# A nanobody against a colicin E3-like ribonuclease domain

A lysine, set on a strand between an aspartate and a hydrophobic patch, marked the site on the target, a colicin E3-like ribonuclease domain-containing protein from Pseudomonadota. All binding outcomes here came from assessing predicted structures, and nothing was measured.

Target: MYKKDPEVQSHGHKQPPKFLPGFPDAKVVRGKTPYPGGKRKRWEMPDGKFLEWDYMHGEVEMYNKNGNHLGAFDPNKGEKVKNAKKDRNIKKYL

Starting nanobody: QVQLVESGGGLVQVGGSLRLSCVVSGSIFSESVVGWYRQAPGKRREMVADIFSDDVLDYAGSVKGRFTISRDNAKKTSYLQMNNVKPEDTGVYYCRLFYRGTYWGQGTQVTVSS

Backbone model:
């Protein structure tokens, strides 16, 4: 189990919710993307897209089935809050 | 209440072009992901293209370079321009709106003939 340093905790560490009201059809799947607290919580959408929890901002990062970044979304409203970053991807962790 | 109405389907010859339209009623269009999905007989419905509120695009590999999705937020309308169509593009095309769940239109038939 990865142990978190006190300094990292001072930067905010938002726990993933049990349910995503903005994404009611998302299913929890095995996390694969590393972060200081272990593996990011991951959901898979019926259309093959993935969501990963952003522990810093309390948002979900969306990726297409090929791992390319599609933006950050509010987990409750299901609305985009940050633009896609073309160089961000999870291809290594599919 | 959200309603989606597709139009523009029909018969098209191999190598030809067709433009589908989807008009969305309701206040959530500009914040939503709008997409086109298709289903051939005996097959699962599959994603063709999605366009996000910031105009980020995601295409199925089989249509990339041939199809173009676009949106007009003022008209609450999405378009799918289908160019260089192939027989495997035959199917019912559904407009999809994603905003806190999924909304589907009734679909429009596209038939590619030789």
């Amino acid at each position: 189990m990865y142990k978190k340093d006190p300094e990292v905790q001072s930067h905010g560490h938002k726990q993933p919710p049990k349910f995503l009201p903005g994404f009611p059809d998302a299913k929890v799947v095995r996390g694969k993307t590393p972060y200081p607290g272990g593996k990011r919580k991951r959901w898979e959408m019926p259309d093959g897209k993935f969501l990963e929890w952003d522990y810093m901002h309390g948002e979900v990062e969306m990726y297409n089935k090929n791992g390319n970044h599609l933006g950050a979304f509010d987990p409750n409203k299901g609305e985009k809050v940050k633009n896609a970053k073309k160089d961000r991807n999870i291809k290594k962790y599919l | 209440q959200v309603q989606l109405v597709e139009s523009g389907g029909g018969l098209v010859q191999v190598g030809g072009s067709l433009r589908l339209s989807c008009v969305v009623s309701g206040s959530i269009f500009s914040e939503s992901v709008v997409g086109w999905y298709r289903q051939a007989p005996g097959k699962r419905r599959e994603m063709v293209a999605d366009i996000f509120s910031d105009d980020v695009l995601d295409y199925a590999g089989s249509v990339k370079g041939r199809f173009t999705i676009s949106r007009d937020n003022a008209k609450k309308t999405s378009y799918l321009q289908m160019n260089n169509v192939k027989p495997e593009d035959t199917g019912v095309y559904y407009c999809r709106l994603f905003y806190r769940g999924t909304y589907w239109g009734q679909g429009t038939q596209v038939t590619v003939s030789s």

Numbering is sequential along each chain rather than by an antibody scheme. Initially, binder Asp50 formed a salt bridge with that lysine, target Lys49, while binder Arg96 paired with target Asp47 and binder Phe52 covered the patch.

## 1. Serine at position 50

With serine in place of Asp50 in CDR2, the variant was predicted to fall far behind the starting design. It could not be placed reliably on the target. Losing the salt bridge to target Lys49 probably outweighed any relief from repulsion by nearby target Asp47.

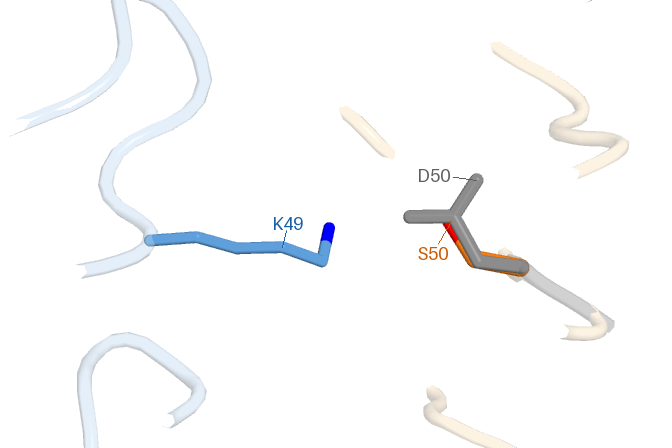
Serine (orange) in place of Asp50 (gray), overlaid on the earlier pose, with target Lys49 (blue). Throughout, dashed lines are the polar contacts of just the one model drawn; the text counts only contacts that most of the models share.

## 2. Isoleucine at position 57

Isoleucine in place of Leu57 in CDR2 left the nanobody a stronger predicted binder. Neither side chain made steady contact with the target, and binder Phe52 stopped touching target Lys80, so the contacts did not explain the gain. The substitution was carried forward.

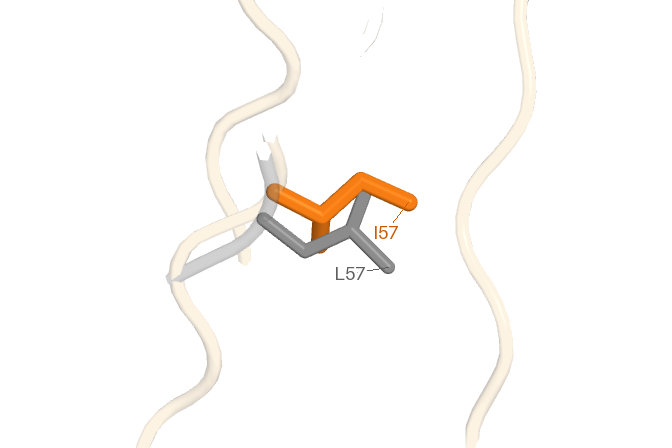
Isoleucine in place of Leu57, with no target residue close enough to show.

## 3. Phenylalanine at position 100

When phenylalanine was introduced in place of Arg100 in CDR3, predicted binding weakened sharply. Arginine had rested against target Lys77, and no dependable complex emerged without it. A rigid ring may have suited this polar loop less than a flexible, hydrogen-bonding side chain.

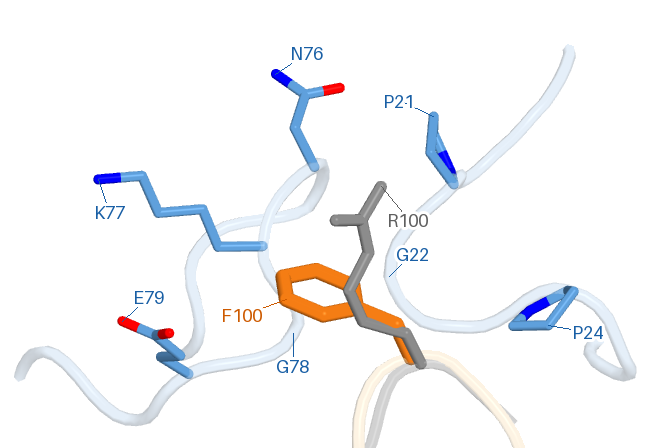
Phenylalanine overlaid on Arg100, near target Gly22, Asn76 and Lys77.

## 4. Alanine at position 50

Alanine in place of Asp50 came out far behind the best design so far in the predictions, with no clear binding mode. Like serine, alanine offered target Lys49 no countercharge, which again suggested that the salt bridge mattered.

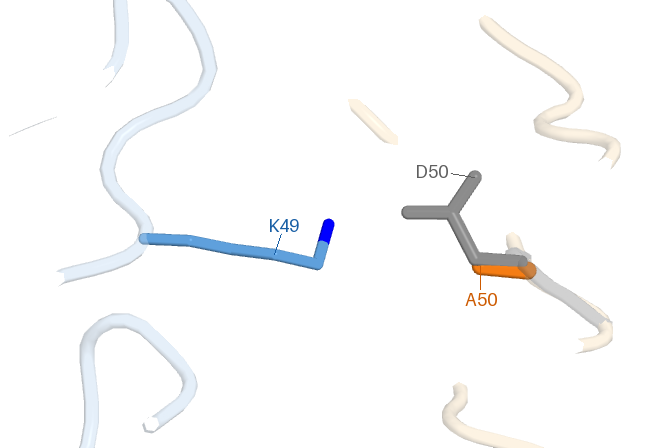
Alanine overlaid on Asp50, near target Lys49.

## 5. Glycine at position 99

Glycine in place of Tyr99 in CDR3 made a much weaker predicted binder. Tyrosine's hydrogen bond and packing with target Glu79 disappeared, and the nanobody shifted. New contacts, including a salt bridge from binder Asp58 to target Lys49, apparently could not compensate. Glycine may also have loosened the loop.

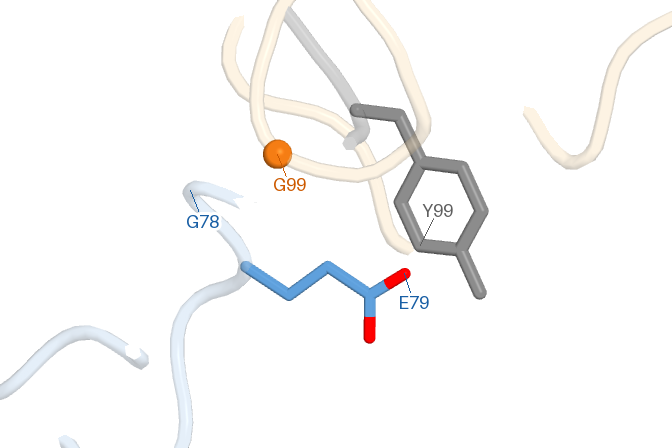
Glycine in place of Tyr99, near target Gly78 and Glu79, with the old binder overlaid on the new pose.

## 6. Proline at position 96

With proline in place of Arg96 in CDR3, computed binding was greatly weakened, and the nanobody's position became uncertain. Arginine had formed a salt bridge with target Asp47, despite lying near the positive target Lys49. Proline removed that charge and may also have distorted the backbone.

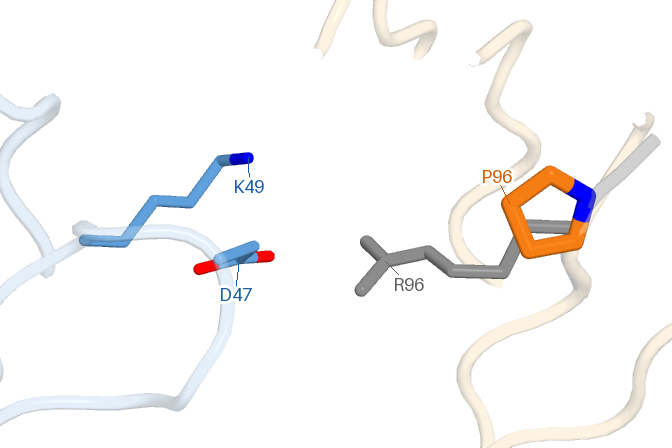
Proline overlaid on Arg96, near target Asp47 and Lys49.

## 7. Glutamate at position 50

Glutamate in place of Asp50 was predicted to trail the best design so far by a wide margin. Although the charge was preserved, no reliable complex resulted. Pairing with target Lys49 so close to target Asp47 seemed to require aspartate's shorter reach as well.

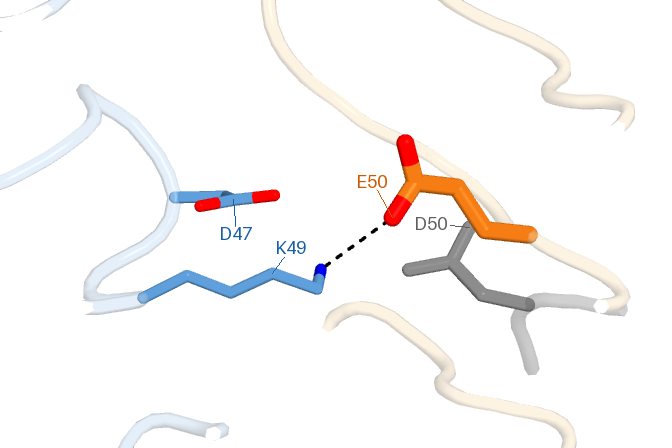
Glutamate in place of Asp50, near target Asp47 and Lys49.

## 8. Threonine at position 58

Threonine in place of Asp58 in CDR2 left a far weaker predicted binder, with no settled placement. Aspartate had hydrogen-bonded to target Asn64 and lain against target Leu70. Neutral, branched threonine probably could not reproduce that arrangement.

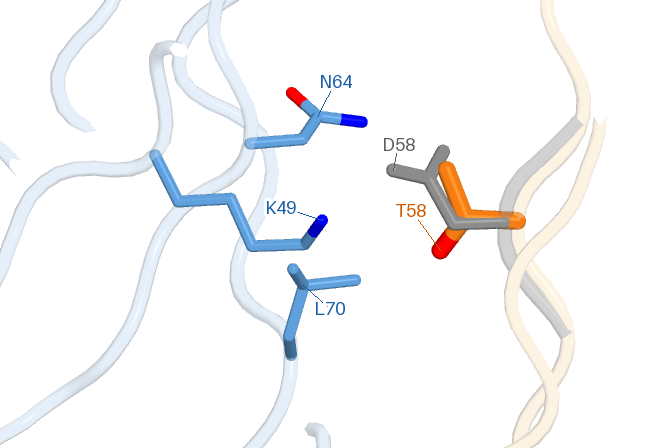
Threonine overlaid on Asp58, near target Lys49, Asn64 and Leu70.

## 9. Isoleucine at position 98

When isoleucine was put in place of Phe98 in CDR3, modelled binding dropped steeply, and the complex became uncertain. The ring had sat against target Phe23 and Met45. Isoleucine is also hydrophobic, so its shape, branched next to the backbone, may have been the obstacle.

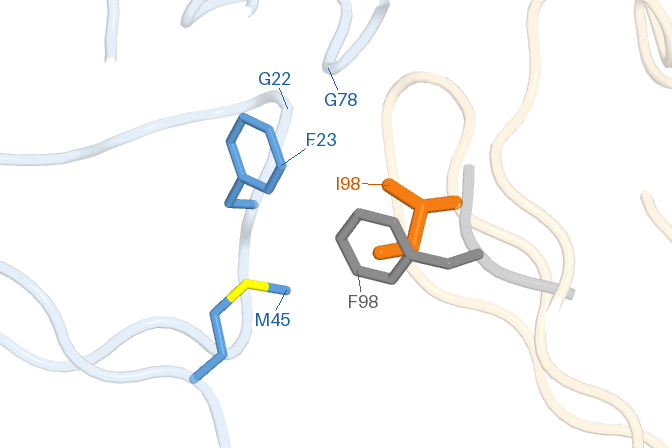
Isoleucine in place of Phe98, near target Phe23 and Met45.

## 10. Methionine at position 52

Methionine in place of Phe52 was computed to rank far below the best design so far, without a trustworthy binding mode. Phenylalanine had covered target Met62, Leu70 and Phe73. A slim, flexible chain probably matched that patch less well than a broad ring.

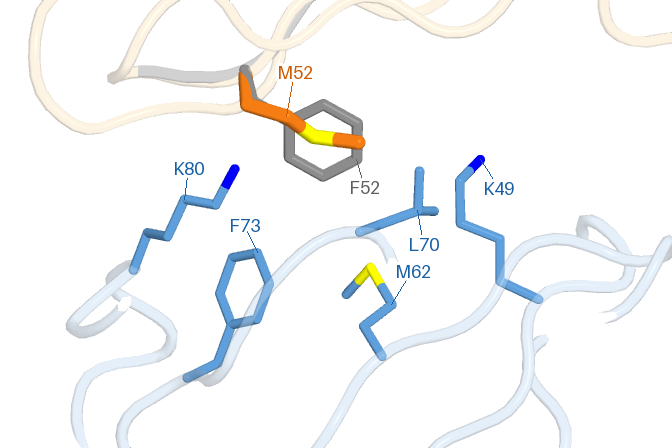
Methionine overlaid on Phe52, near target Met62, Leu70 and Phe73.

## 11. Glutamate at position 58

Glutamate in place of Asp58 gave a much poorer predicted binder that could not be positioned with confidence. Keeping the charge was not enough. The longer side chain may have carried the carboxylate past its hydrogen-bond partner, target Asn64.

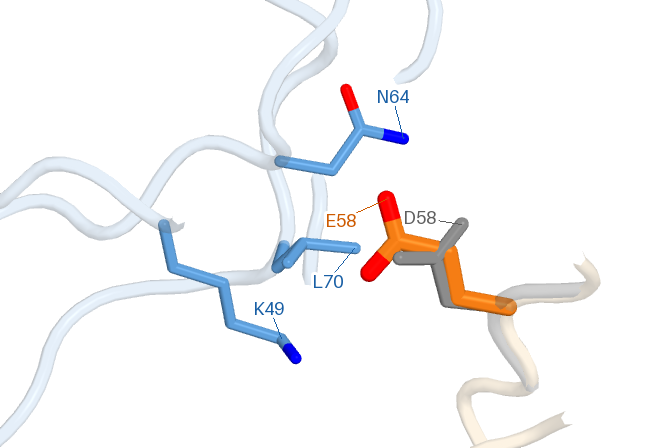
Glutamate overlaid on Asp58, near target Lys49, Asn64 and Leu70.

## 12. Serine at position 102

With serine in place of Thr102 in CDR3, predicted binding was essentially unchanged. Both residues only grazed target Asp25, so threonine's methyl group appeared to contribute little. The substitution was not kept.

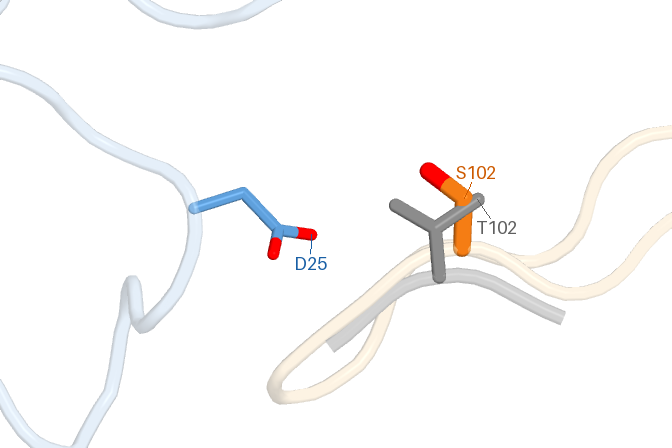
Serine in place of Thr102, near target Asp25.

## 13. Serine at position 52

Serine in place of Phe52 landed far behind the best design so far in the predictions, and yielded no convincing complex. A small polar side chain presumably left the hydrophobic surface of target Met62, Leu70 and Phe73 uncovered.

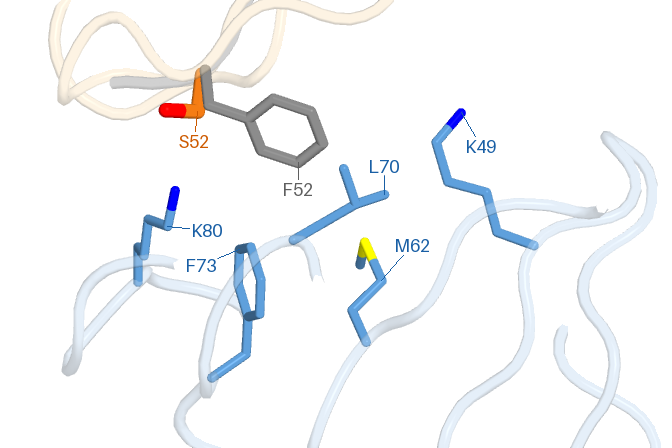
Serine overlaid on Phe52, near target Met62, Leu70 and Phe73.

## 14. Leucine at position 98

Leucine in place of Phe98 made the nanobody a stronger predicted binder and was carried forward. Leucine kept the contact with target Met45 but gave up target Phe23. Elsewhere, binder Thr102 gained a hydrogen bond to target Asp25, and binder Val56 lost contact with target Ala84. Leucine branches at the same carbon as phenylalanine, which may explain why it fitted where isoleucine had not.

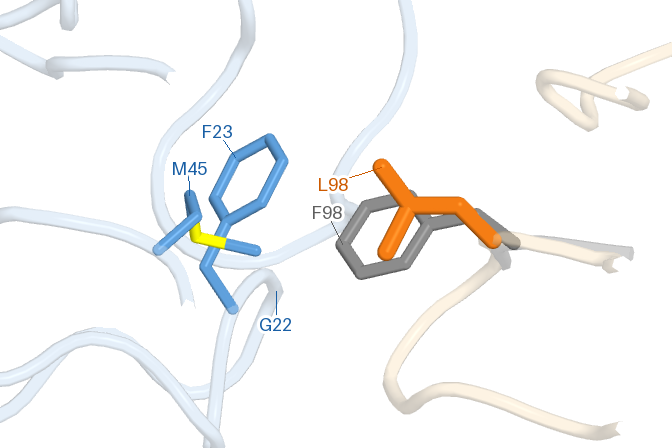
Leucine in place of Phe98, near target Gly22, Phe23 and Met45.

## 15. Glycine at position 53

When glycine was introduced in place of Ser53 in CDR2, predicted binding weakened greatly. Either residue merely brushed target Lys80. Binder Asp58 lost contact with target Leu70, while binder Val33 and Val56 met target Phe73 and Ala84, respectively. These changes did not explain so large a drop, though a more flexible loop might.

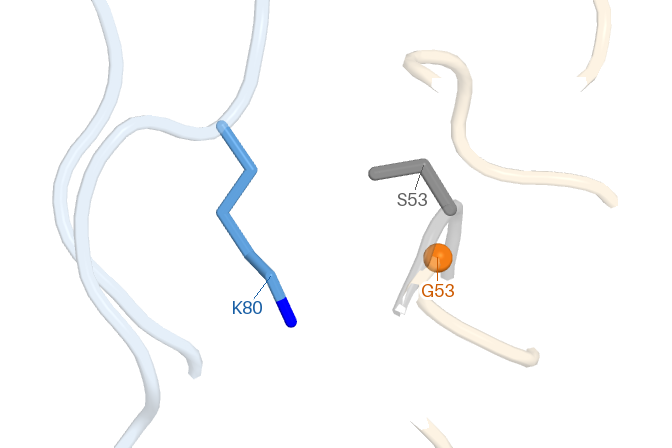
Glycine in place of Ser53, near target Lys80.

## 16. Leucine at position 56

Leucine in place of Val56 in CDR2 was predicted to come out ahead of the best design so far, and was kept. Valine had only skimmed target Lys80, whereas leucine reached target Leu70 and Ala84. Its extra length probably extended the hydrophobic contact beside binder Phe52.

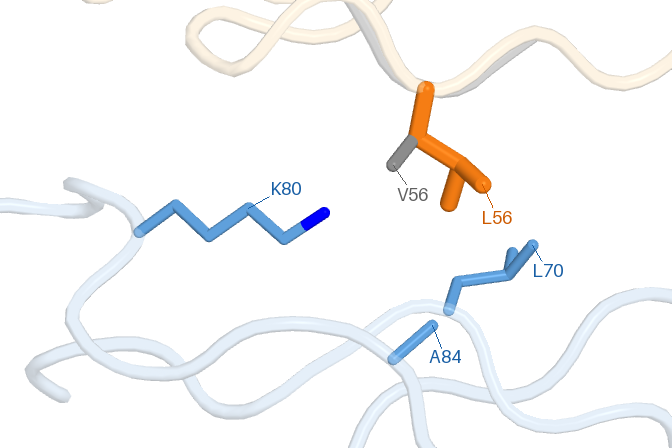
Leucine in place of Val56, near target Leu70, Lys80 and Ala84.

## 17. Asparagine at position 31

Asparagine in place of Glu31 in CDR1 left about as good a predicted binder, and was not kept. It stayed against target Glu79 without the like-charge repulsion, but binder Thr102 lost its hydrogen bonding to target Asp25. These effects may have cancelled, or each may have mattered little.

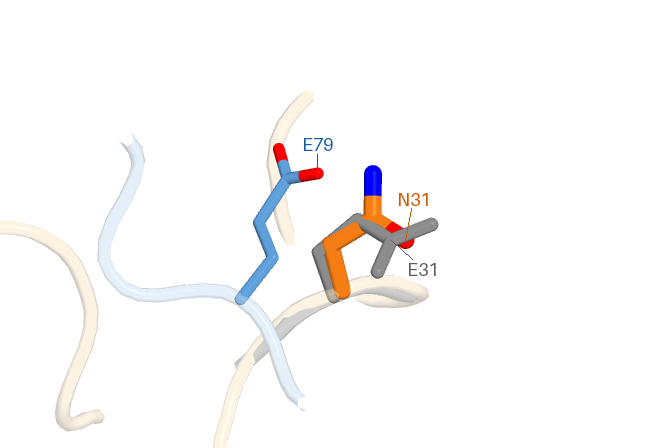
Asparagine in place of Glu31, near target Glu79.

## 18. Methionine at position 52

When methionine was put in place of Phe52, now alongside binder Leu56 and Leu98, computed binding weakened. Methionine retained contact with target Leu70 but lost target Met62 and Phe73. The penalty was milder than in variant 10, perhaps because one or both leucines helped hold the interface together.

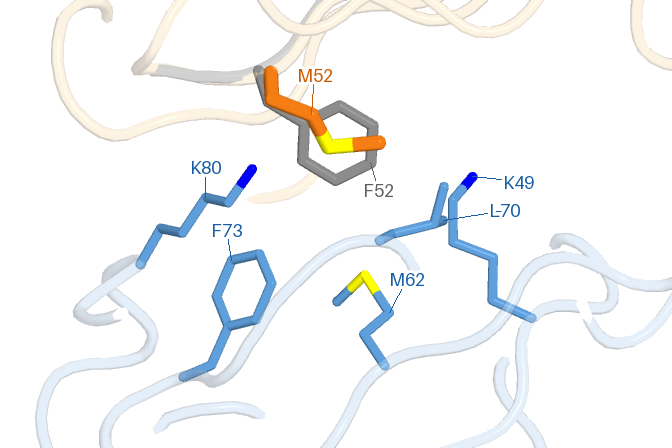
Methionine in place of Phe52, near target Met62, Leu70 and Phe73.

## 19. Threonine at position 58

Threonine in place of Asp58, retested with both leucines present, was predicted to fall far behind the best design so far. Again no reliable placement emerged, suggesting that gains elsewhere could not replace aspartate's fit against target Asn64 and Leu70.

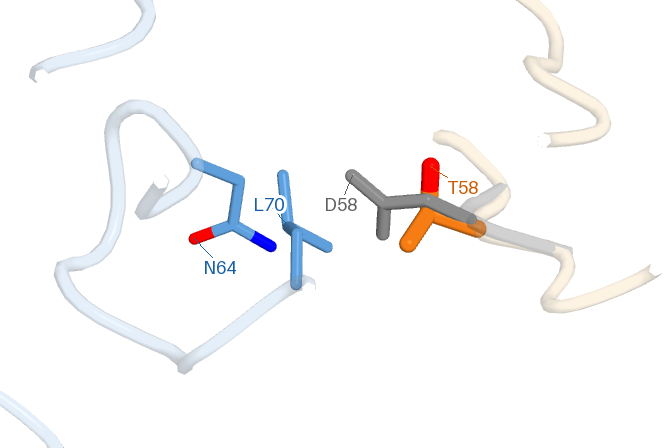
Threonine overlaid on Asp58, near target Asn64 and Leu70.

## The final design

The best design overall was variant 16, with leucine in place of Val56, isoleucine in place of Leu57 and leucine in place of Phe98. It was predicted to bind far better than the start, through a confidently modelled interface.

Final nanobody: QVQLVESGGGLVQVGGSLRLSCVVSGSIFSESVVGWYRQAPGKRREMVADIFSDDLIDYAGSVKGRFTISRDNAKKTSYLQMNNVKPEDTGVYYCRLLYRGTYWGQGTQVTVSS

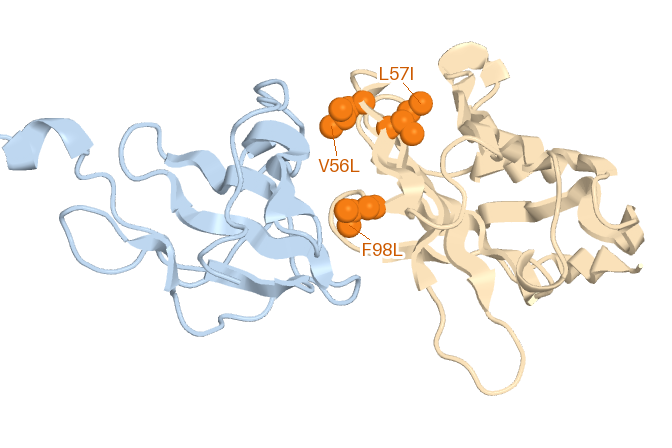
The final complex, with the target pale blue, the binder pale orange and the substituted side chains as orange spheres.

## What this target wanted from a binder

The predictions favored closely fitted polar contacts: binder Asp50 with target Lys49, binder Arg96 with target Asp47, and binder Asp58 with target Asn64. Even glutamate could not stand in for either aspartate.

They also favored hydrophobic side chains of particular shapes. These were an aromatic ring at binder position 52 over target Met62, Leu70 and Phe73, leucine at 56 reaching target Leu70 and Ala84, and leucine at 98 against target Met45. Binder Tyr99 and Arg100 were worth keeping along the target loop bearing Lys77 and Glu79, and isoleucine at binder position 57 helped without steady contact.

Binder positions 31 and 102 tolerated the polar substitutions tried. The predictions argued against neutralizing or lengthening the binder's aspartates at 50 and 58 or removing the ring at 52, and against glycine at 53 or 99, proline at 96, isoleucine at 98 and phenylalanine at 100.